Side-chain changes in a minibinder against Candida albicans GPX3

The target is the glutathione peroxidase-like peroxiredoxin GPX3 from Candida albicans.

Target sequence: MGNELLSTARIYTFKIPDAYNNVIDFDQFKNKVILIVNVASLCGFTPQYKELQLLYEKYHERGLEILGFPCNQFGNQEPLQEEEIVESCRRNFGVSFPIMKKTKVNIDCDGHESELYKYLKSEKPGEVGFKGVRWNFEKFIVNRKGEVVARFNSLITPLQLEGFIEQLLSE

Starting binder sequence: DDELLEYLTQKELMRRIEAELARRGMTFVEYMKSLGPEERRRHGEEMFRRFEREYIELREELRRQ

Backbone model:
């Protein structure tokens, strides 16, 4: 029996509340491609919500999951309460993928940081000279095996990722 | 310590951005709500590029302190 049967990818061990306080157990995402994106309701990049939703509609039944993590750390652009965030996303962009509870994606002055984001950044530290999440709408992608395989900055739009996502879904 | 430097750099950059917006006499929230979708997108690109450009410079400044 190989050691691979004893391995469990770290990503599947997370249990994180969504915006309604329902715990999302990442174990359910085994064999799925996961797109993880930090979001903010008042950011100039909110049009990316529509592109994320288009990807979700096209690929969810083929194994794509998208998780939106609201974050107020970049210019205080996520001041809304979670219920308002979800309602706004649905009303303005038709979002139906999970919106998670508001999250610290970089360490704050009290030393608080999402364990998920600490892990994502450790697997994909980013470009030379900066390791933290840079701004709203940064993306991490996890393949079907639970490996964090890519990280894209805010300027890379969700539809620009389509070819890469198709590749991962076929693996 | 590298984590602390990264935190202090980000905090100071955000403080500077927020101070500049405050000098305009309206909250950042009010300002962003006043923009149409394309104006918001351009603002997002400007803020991201500012963060990218200025982070490394500010980190080095704080490291020398």
């Amino acid at each position: 029996m190989g050691n691979e049967l004893l391995s469990t990818a770290r990503i599947y061990t997370f249990k994180i509340p969504d915006a309604y306080n329902n715990v999302i157990d990442f174990d359910q995402f085994k064999n799925k491609v996961i797109l993880i994106v930090n979001v903010a309701s008042l950011c100039g990049f909110t049009p990316q919500y529509k592109e994320l939703q288009l990807l979700y509609e096209k690929y969810h039944e083929r194994g794509l999951e998208i998780l939106g993590f609201p974050c107020n750390q970049f210019g205080n652009q996520e001041p809304l309460q979670e219920e308002e965030i979800v309602e706004s996303c649905r009303r303005n962009f038709g979002v139906s993928f999970p919106i998670m509870k508001k999250t610290k994606v970089n360490i704050d002055c009290d030393g608080h940081e999402s364990e998920l984001y600490k892990y994502l950044k450790s697997e994909k530290p980013g470009e030379v000279g900066f390791k933290g999440v840079r701004w709203n709408f940064e993306k991490f992608i996890v393949n079907r095996k639970g490996e964090v395989v890519a990280r894209f900055n805010s300027l890379i739009t969700p539809l620009q990722l389509e070819g890469f996502i198709e590749q991962l879904l076929s693996e | 310590d590298d984590e602390l430097l990264e935190y202090l750099t980000q905090k100071e950059l955000m403080r500077r951005i927020e101070a500049e917006l405050a000098r305009r006499g309206m909250t950042f929230v009010e300002y962003m709500k006043s923009l149409g979708p394309e104006e918001r997108r351009r603002h997002g690109e400007e803020m991201f590029r500012r963060f990218e450009r200025e982070y490394i410079e500010l980190r080095e400044e704080l490291r020398r302190q």

Nothing here is measured; every structure and every effect on binding is a computed prediction.

1. E3M+M32L+E45Y+F48T is expected to lower binding relative to the starting design, the initial baseline. In that design, binder Phe48 lies against target Phe45, Arg134, Asn153, Ser154 and Leu155, and binder Glu45 against target Phe45 and Leu155, while binder Glu3 and Met32 contribute little contact. The variant cannot be placed reliably on the target. Losing the large ring at position 48 is a plausible cause, though it is not isolated.

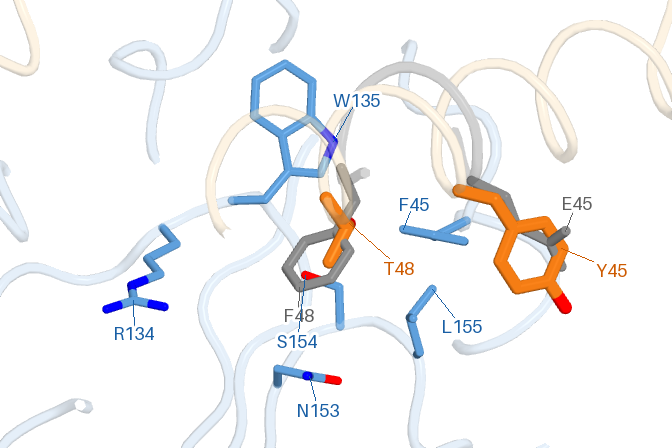
F48T and E45Y near target Phe45, Arg134 and Leu155, with old side chains gray, new ones orange and target residues blue. Each close-up shows one of several predicted models, with close polar atoms joined by dashes; the discussion ignores those that don't recur across predictions.

2. R23E+E52D is expected to leave binding about as it is. Binder position 23 stays off the target. The shorter Asp52 keeps the salt bridge to target Arg134 and avoids the like charge of target Glu127, but binder Tyr7 and Gln10 lose hydrogen bonds to target Cys109 and Asn106, respectively. These effects may cancel, and the baseline stands.

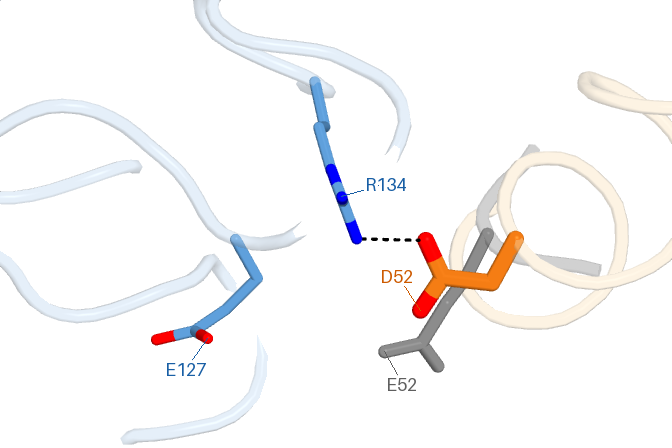
E52D with target Glu127 and Arg134.

3. With R40F+G44E+F48Y, the binder is expected to bind less tightly. In the baseline, binder Arg40 rests on target Gly44, and the binder's own Gly44 grazes target Gly44 and Phe45. The variant adds bulk at position 44 and a hydroxyl to the well-surrounded Phe48. Crowding is possible, but no dependable bound structure emerges to show it.

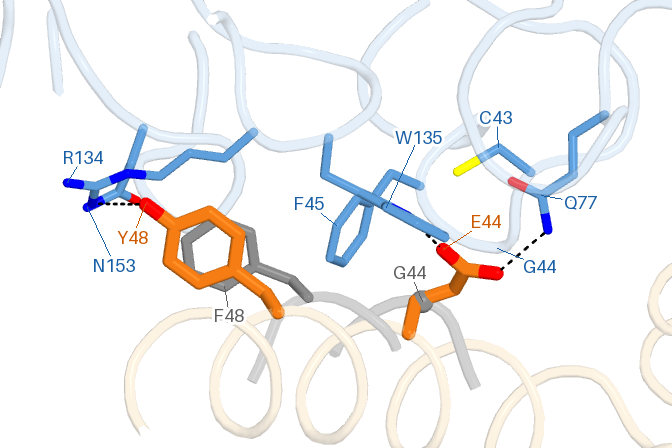
F48Y and G44E with target Cys43, Phe45, Gln77 and Trp135.

4. The predicted effect of Q10R+G44D is a stronger interaction with the target. Where glycine offers no side chain, binder Asp44 fits against target Cys43 and Phe45 and hydrogen-bonds to target Gln77, Trp135 and the Gly44 backbone. A short carboxylate appears well matched to this cluster of donors. Binder Arg10 gives up glutamine's hydrogen bonds to target Asn106 and Val133, instead leaning on Asn106 and bonding to the target Ile107 backbone. Neither change is tested alone, and both enter the baseline.

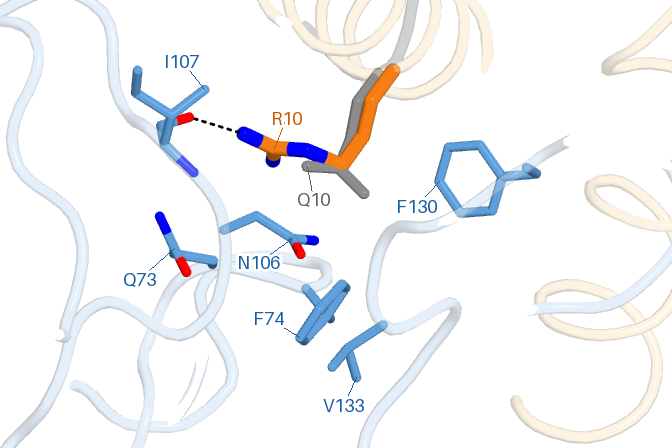
Q10R with target Asn106, Ile107 and Val133.

5. For D2E+T9I+V29Q, binding is expected to rise above the baseline. Binder Gln29 retains valine's contact with target Leu42 and extends to Pro79, while binder Glu2 newly reaches target Lys131. Binder position 9 remains out of contact. Longer side chains may help by reaching the edges of the site, and all three changes are carried forward.

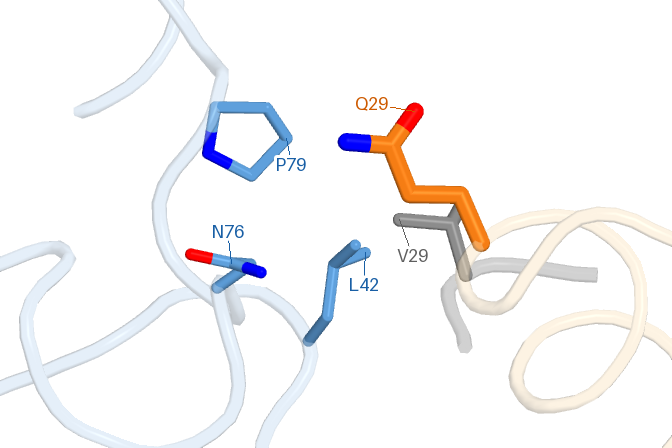
V29Q with target Leu42, Asn76 and Pro79.

6. E3D+R41Q+E52D+I56R is expected to weaken binding. Binder Asp3 exchanges a salt bridge with target Lys121 for one with Lys131 and meets Ile107. Binder Gln41 sits on target Gly44 and Phe45, binder Asp52 still pairs with target Arg134, and binder position 56 stays marginal. These contacts do not explain the decline.

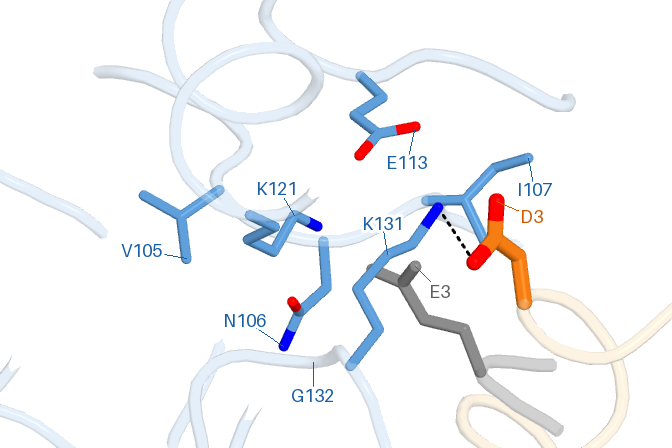
E3D with target Ile107, Lys121 and Lys131.

7. With E3L+E6S, the binder is predicted to hold the target less tightly. Binder Leu3 gains nonpolar contact with target Ile107 but forfeits the salt bridge to Lys121. Binder Ser6 still touches target Phe130, yet lacks glutamate's hydrogen bonds to the backbone of target Lys131 and Gly132, probably because it is too short.

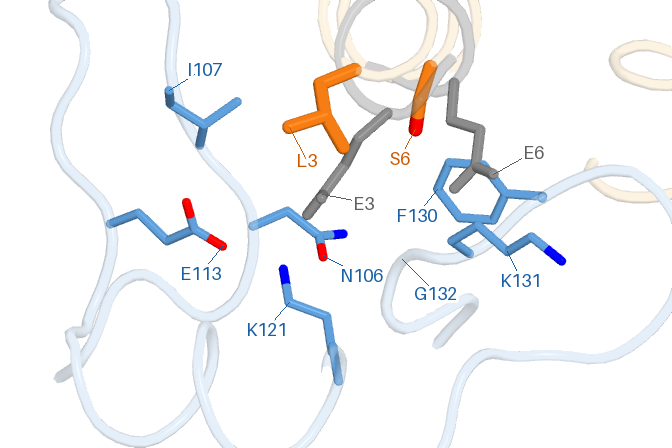
E3L and E6S with target Ile107, Lys121, Phe130 and Lys131.

8. The computed effect of E18Q+F51E is a weaker interaction. Binder Gln18 loses the hydrogen bond that glutamate makes to target Asn76. Binder Phe51 lies against target Phe130, whereas Glu51 only skims Phe130, Arg134 and Trp135. A carboxylate is likely a poor substitute for a ring on this largely aromatic surface, although either loss could matter.

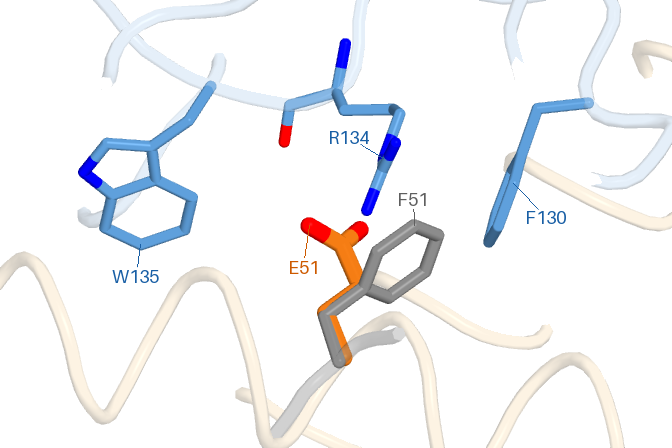
F51E with target Phe130, Arg134 and Trp135.

9. Once F28L+D44F+E52Q is introduced, binding is expected to fall far below the baseline. The changes remove the binder ring that covers target Gly75 and Gln77, the aspartate bonded to target Gly44, Gln77 and Trp135, and the charge paired with target Arg134. The resulting placement is uncertain. Phenylalanine cannot accept aspartate's hydrogen bonds, which may account for part of the drop.

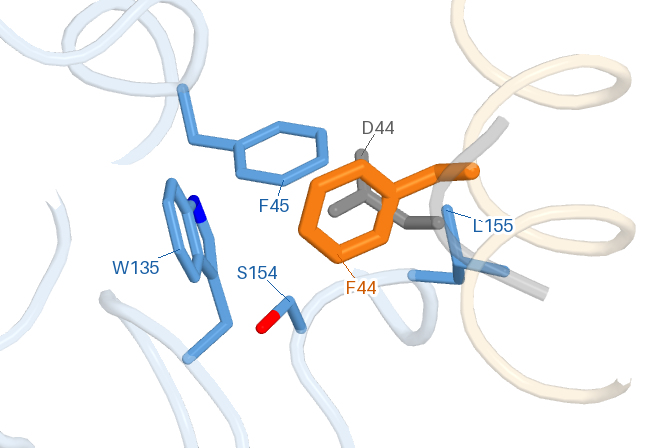
D44F with target Phe45, Trp135 and Leu155, the old binder overlaid on the new pose.

10. E3D+M32E+R41Q+R59V is expected to improve binding. Binder Met32 only brushes target Leu42 and Gln77, whereas Glu32 hydrogen-bonds to Gln77, a natural partner for a carboxylate. Binder Asp3 trades the salt bridge with target Lys121 for contact with Ile107, and binder Gln41 and Val59 make little or no contact. E3D and R41Q also appear in variant 6, so M32E or R59V may make the difference. All four join the baseline.

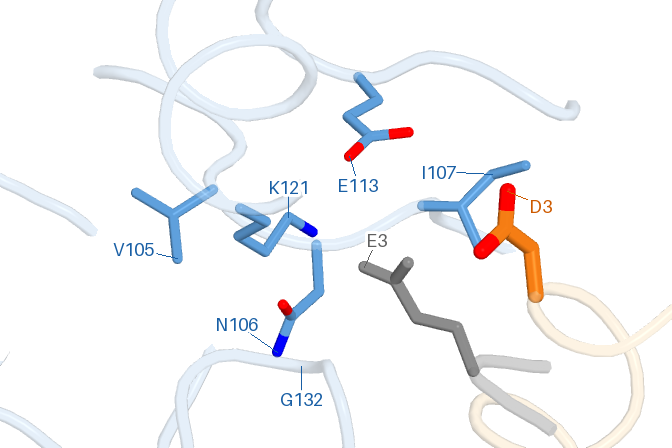
E3D with target Ile107, Glu113 and Lys121.

11. With R10F+E52V, the binder is expected to bind about as tightly as before. Binder Arg10, which in this baseline touches target Phe74 and bonds to the Arg134 backbone, gives way to a ring that keeps only the Phe74 contact. Binder Val52 loses the salt bridge to target Arg134, while binder Ile56 gains contact with target Phe130. The bridge therefore seems dispensable or compensated here. Neither change is kept.

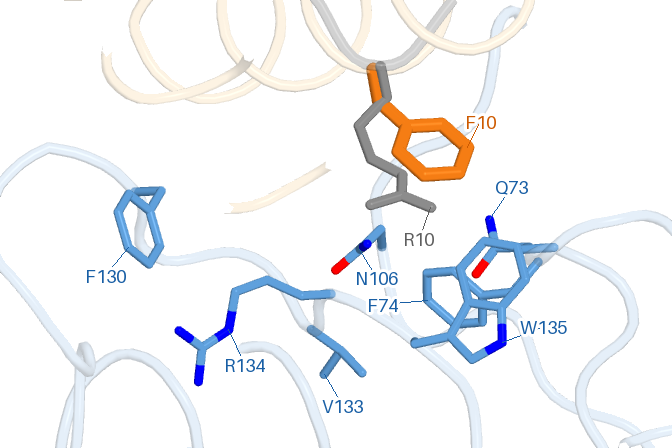
R10F with target Phe74, Arg134 and Trp135.

12. The modelled result of E2I+E32Q+Q41T+Y55M is a weaker interaction. Binder position 2 remains free, binder Gln32 preserves the bond to target Gln77, and binder Thr41 adds one to the target Gly44 backbone. Binder Met55, however, meets only target Phe130, where tyrosine also covers Gly129. Loss of that ring, or of negative charge, may outweigh the added bond.

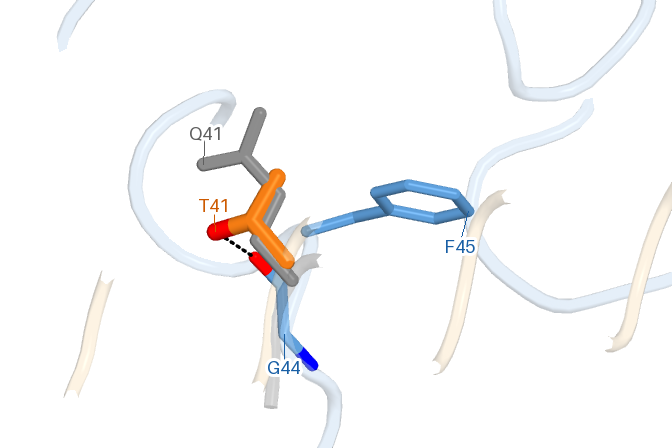
Q41T with target Gly44 and Phe45.

13. For Y7V+R10W+F48K, binding is expected to decrease sharply from the baseline. Binder Val7 still reaches target Asp108 and Cys109, and binder Trp10 lies on target Phe74 and Trp135 without arginine's backbone bond. Binder Lys48 loses the ring's contact with target Arg134 and brings a charge beside target Trp135 and Leu155. That mismatch is a likely contributor.

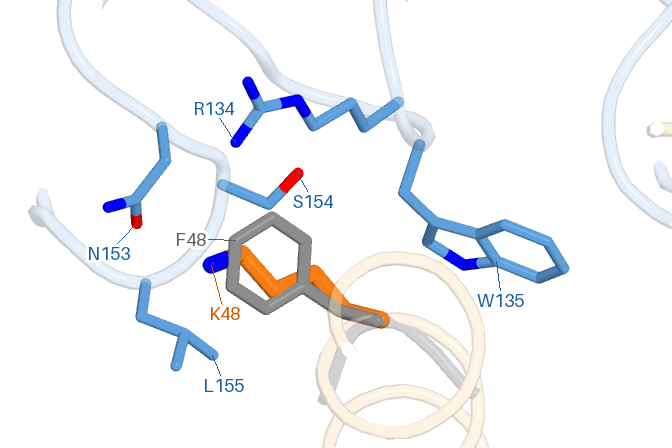
F48K with target Arg134, Trp135, Asn153 and Leu155.

14. E6Q+Y7K+R10F+E52R is expected to weaken binding greatly. Binder Gln6 bonds to target Asn106 in place of Lys131, and binder Lys7 leaves target Asp108 and Cys109 for Ile107. Binder Arg52 pairs with target Glu127 but puts a positive charge near target Arg134. Because R10F is tolerated in variant 11, the charge reversal or the changes at positions 6 and 7 are likelier causes.

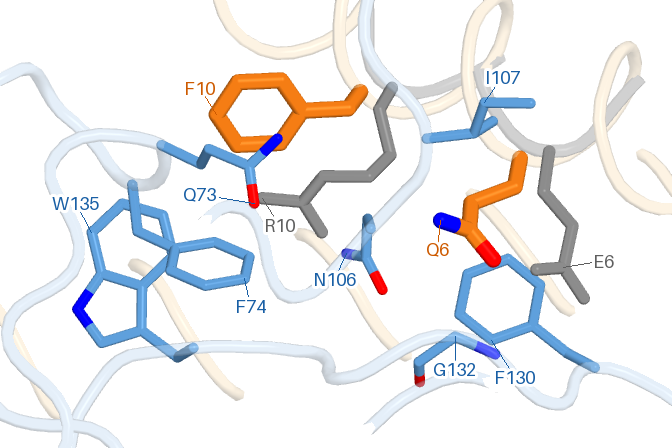
E6Q and R10F with target Phe74, Asn106, Gly132 and Trp135.

15. With E6W+R10W, the binder is predicted to bind less tightly. Binder Trp6 abandons glutamate's contacts with target Phe130, Lys131 and Gly132 for Phe74, Asn106 and the Val133 backbone. Binder Trp10 spreads over target Phe74, Gly75 and Trp135 but makes no bond to Arg134. Binder Tyr7 also loses target Asp108 and Cys109, suggesting that the bulky rings disturb the seating of the first helix.

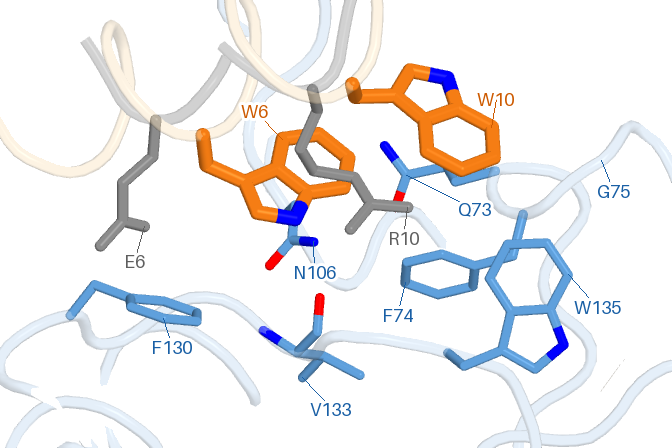
R10W and E6W with target Phe74, Asn106 and Trp135.

16. The predicted consequence of Y7W+R10S+R49M is a much weaker interaction. Binder Trp7 keeps tyrosine's partners and adds target Ile107, and binder position 49 remains at the fringe of target Leu155. Binder Ser10 loses target Phe74 and Arg134 and finds no replacement. Insufficient reach at position 10 is the most evident explanation.

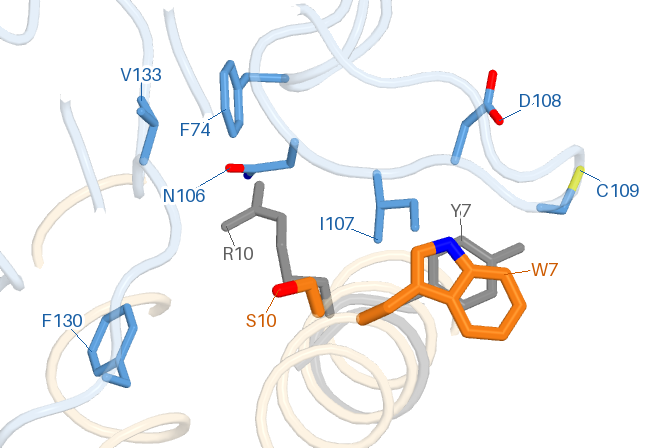
Y7W and R10S with target Phe74, Ile107, Asp108 and Cys109.

17. Once E2D+R10Q+Q41R+D44G is applied, binding is expected to drop far below the baseline. Each change restores a starting residue. Binder Gln10 recovers its bonds to target Asn106 and Val133, binder Arg41 meets target Phe45, and binder Asp2 hardly engages. Glycine at binder position 44 loses all of aspartate's hydrogen bonds. Together with variant 4, this supports the value of the Arg10 and Asp44 pair.

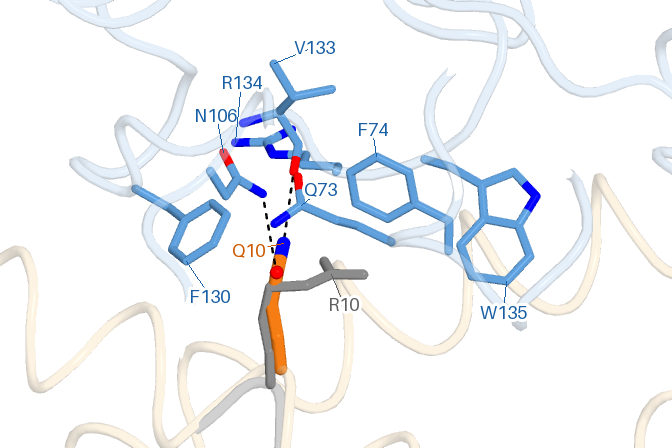
R10Q with target Asn106, Phe130 and Val133.

18. L13F+R23E+E52D is expected to improve binding. Binder Phe13 comes lightly against target Trp135, where leucine has no lasting contact, and binder Glu23 stays clear of the target. Binder Asp52 holds target Arg134 without approaching Glu127, and binder Phe51 gains contact with that arginine. R23E+E52D is neutral in variant 2, so the gain may reflect Phe13 or the altered baseline. All three changes are adopted.

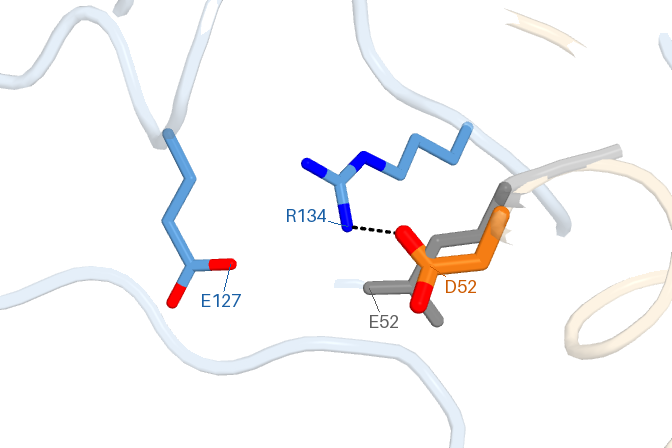
E52D beside target Glu127 and Arg134.

19. With Y7L+I9V+D44Y+E45D, the binder is expected to bind less tightly. Binder Leu7 keeps target Asp108 and Cys109, and binder Val9 makes no contact. Binder Tyr44 still bonds to target Trp135 but no longer to Gly44 or Gln77, and the shorter binder Asp45 retains target Leu155 while losing Phe45. The thinner hydrogen-bond network probably contributes, and the baseline stands.

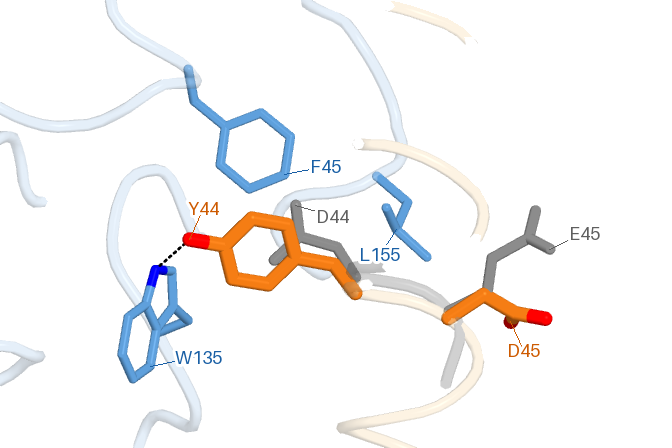
D44Y and E45D with target Phe45, Trp135 and Leu155, the old binder overlaid on the new pose.

The best design is variant 18, which accumulates the changes of variants 4, 5, 10 and 18. It is predicted to bind far better than the starting design, and its interface is modelled with confidence.

Final binder sequence: DEDLLEYLIRKEFMRRIEAELAERGMTFQEYEKSLGPEERQRHDEEMFRRFDREYIELVEELRRQ

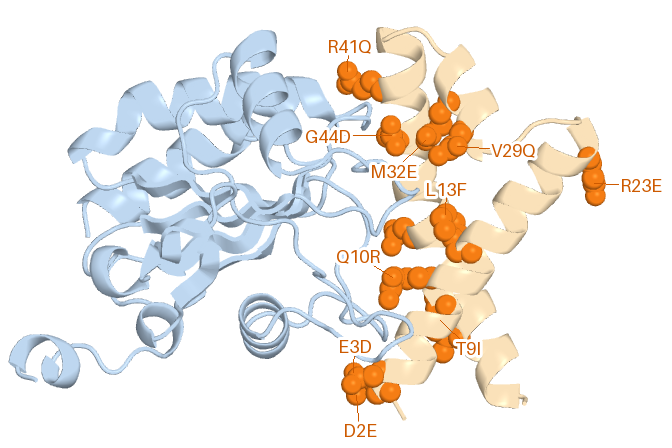
The final complex, with the target pale blue, the binder pale orange and side chains that differ from the start as orange spheres.

The predictions favor a short carboxylate at binder position 44, where aspartate bonds to target Gly44, Gln77 and Trp135. They also favor the aromatic face formed by binder Phe48, Phe51 and Tyr55, which covers target Phe130, Arg134, Trp135 and Leu155. On the first helix, position 10 appears to need a large side chain, with arginine retained and phenylalanine tolerated in one combination. Nearby, binder Glu6 rests on target Phe130 and binder Tyr7 on target Asp108 and Cys109. Acidic residues suit binder positions 32 and 52, facing target Gln77 and Arg134, although the salt bridge to Arg134 does not seem essential.

The predictions disfavor variants with glycine, glutamate or an aromatic ring at position 44, replacement of the rings at 7, 48, 51 or 55, serine or tryptophan at 10, or arginine at 52. Because every variant combines several changes, each of these single-position preferences remains an inference.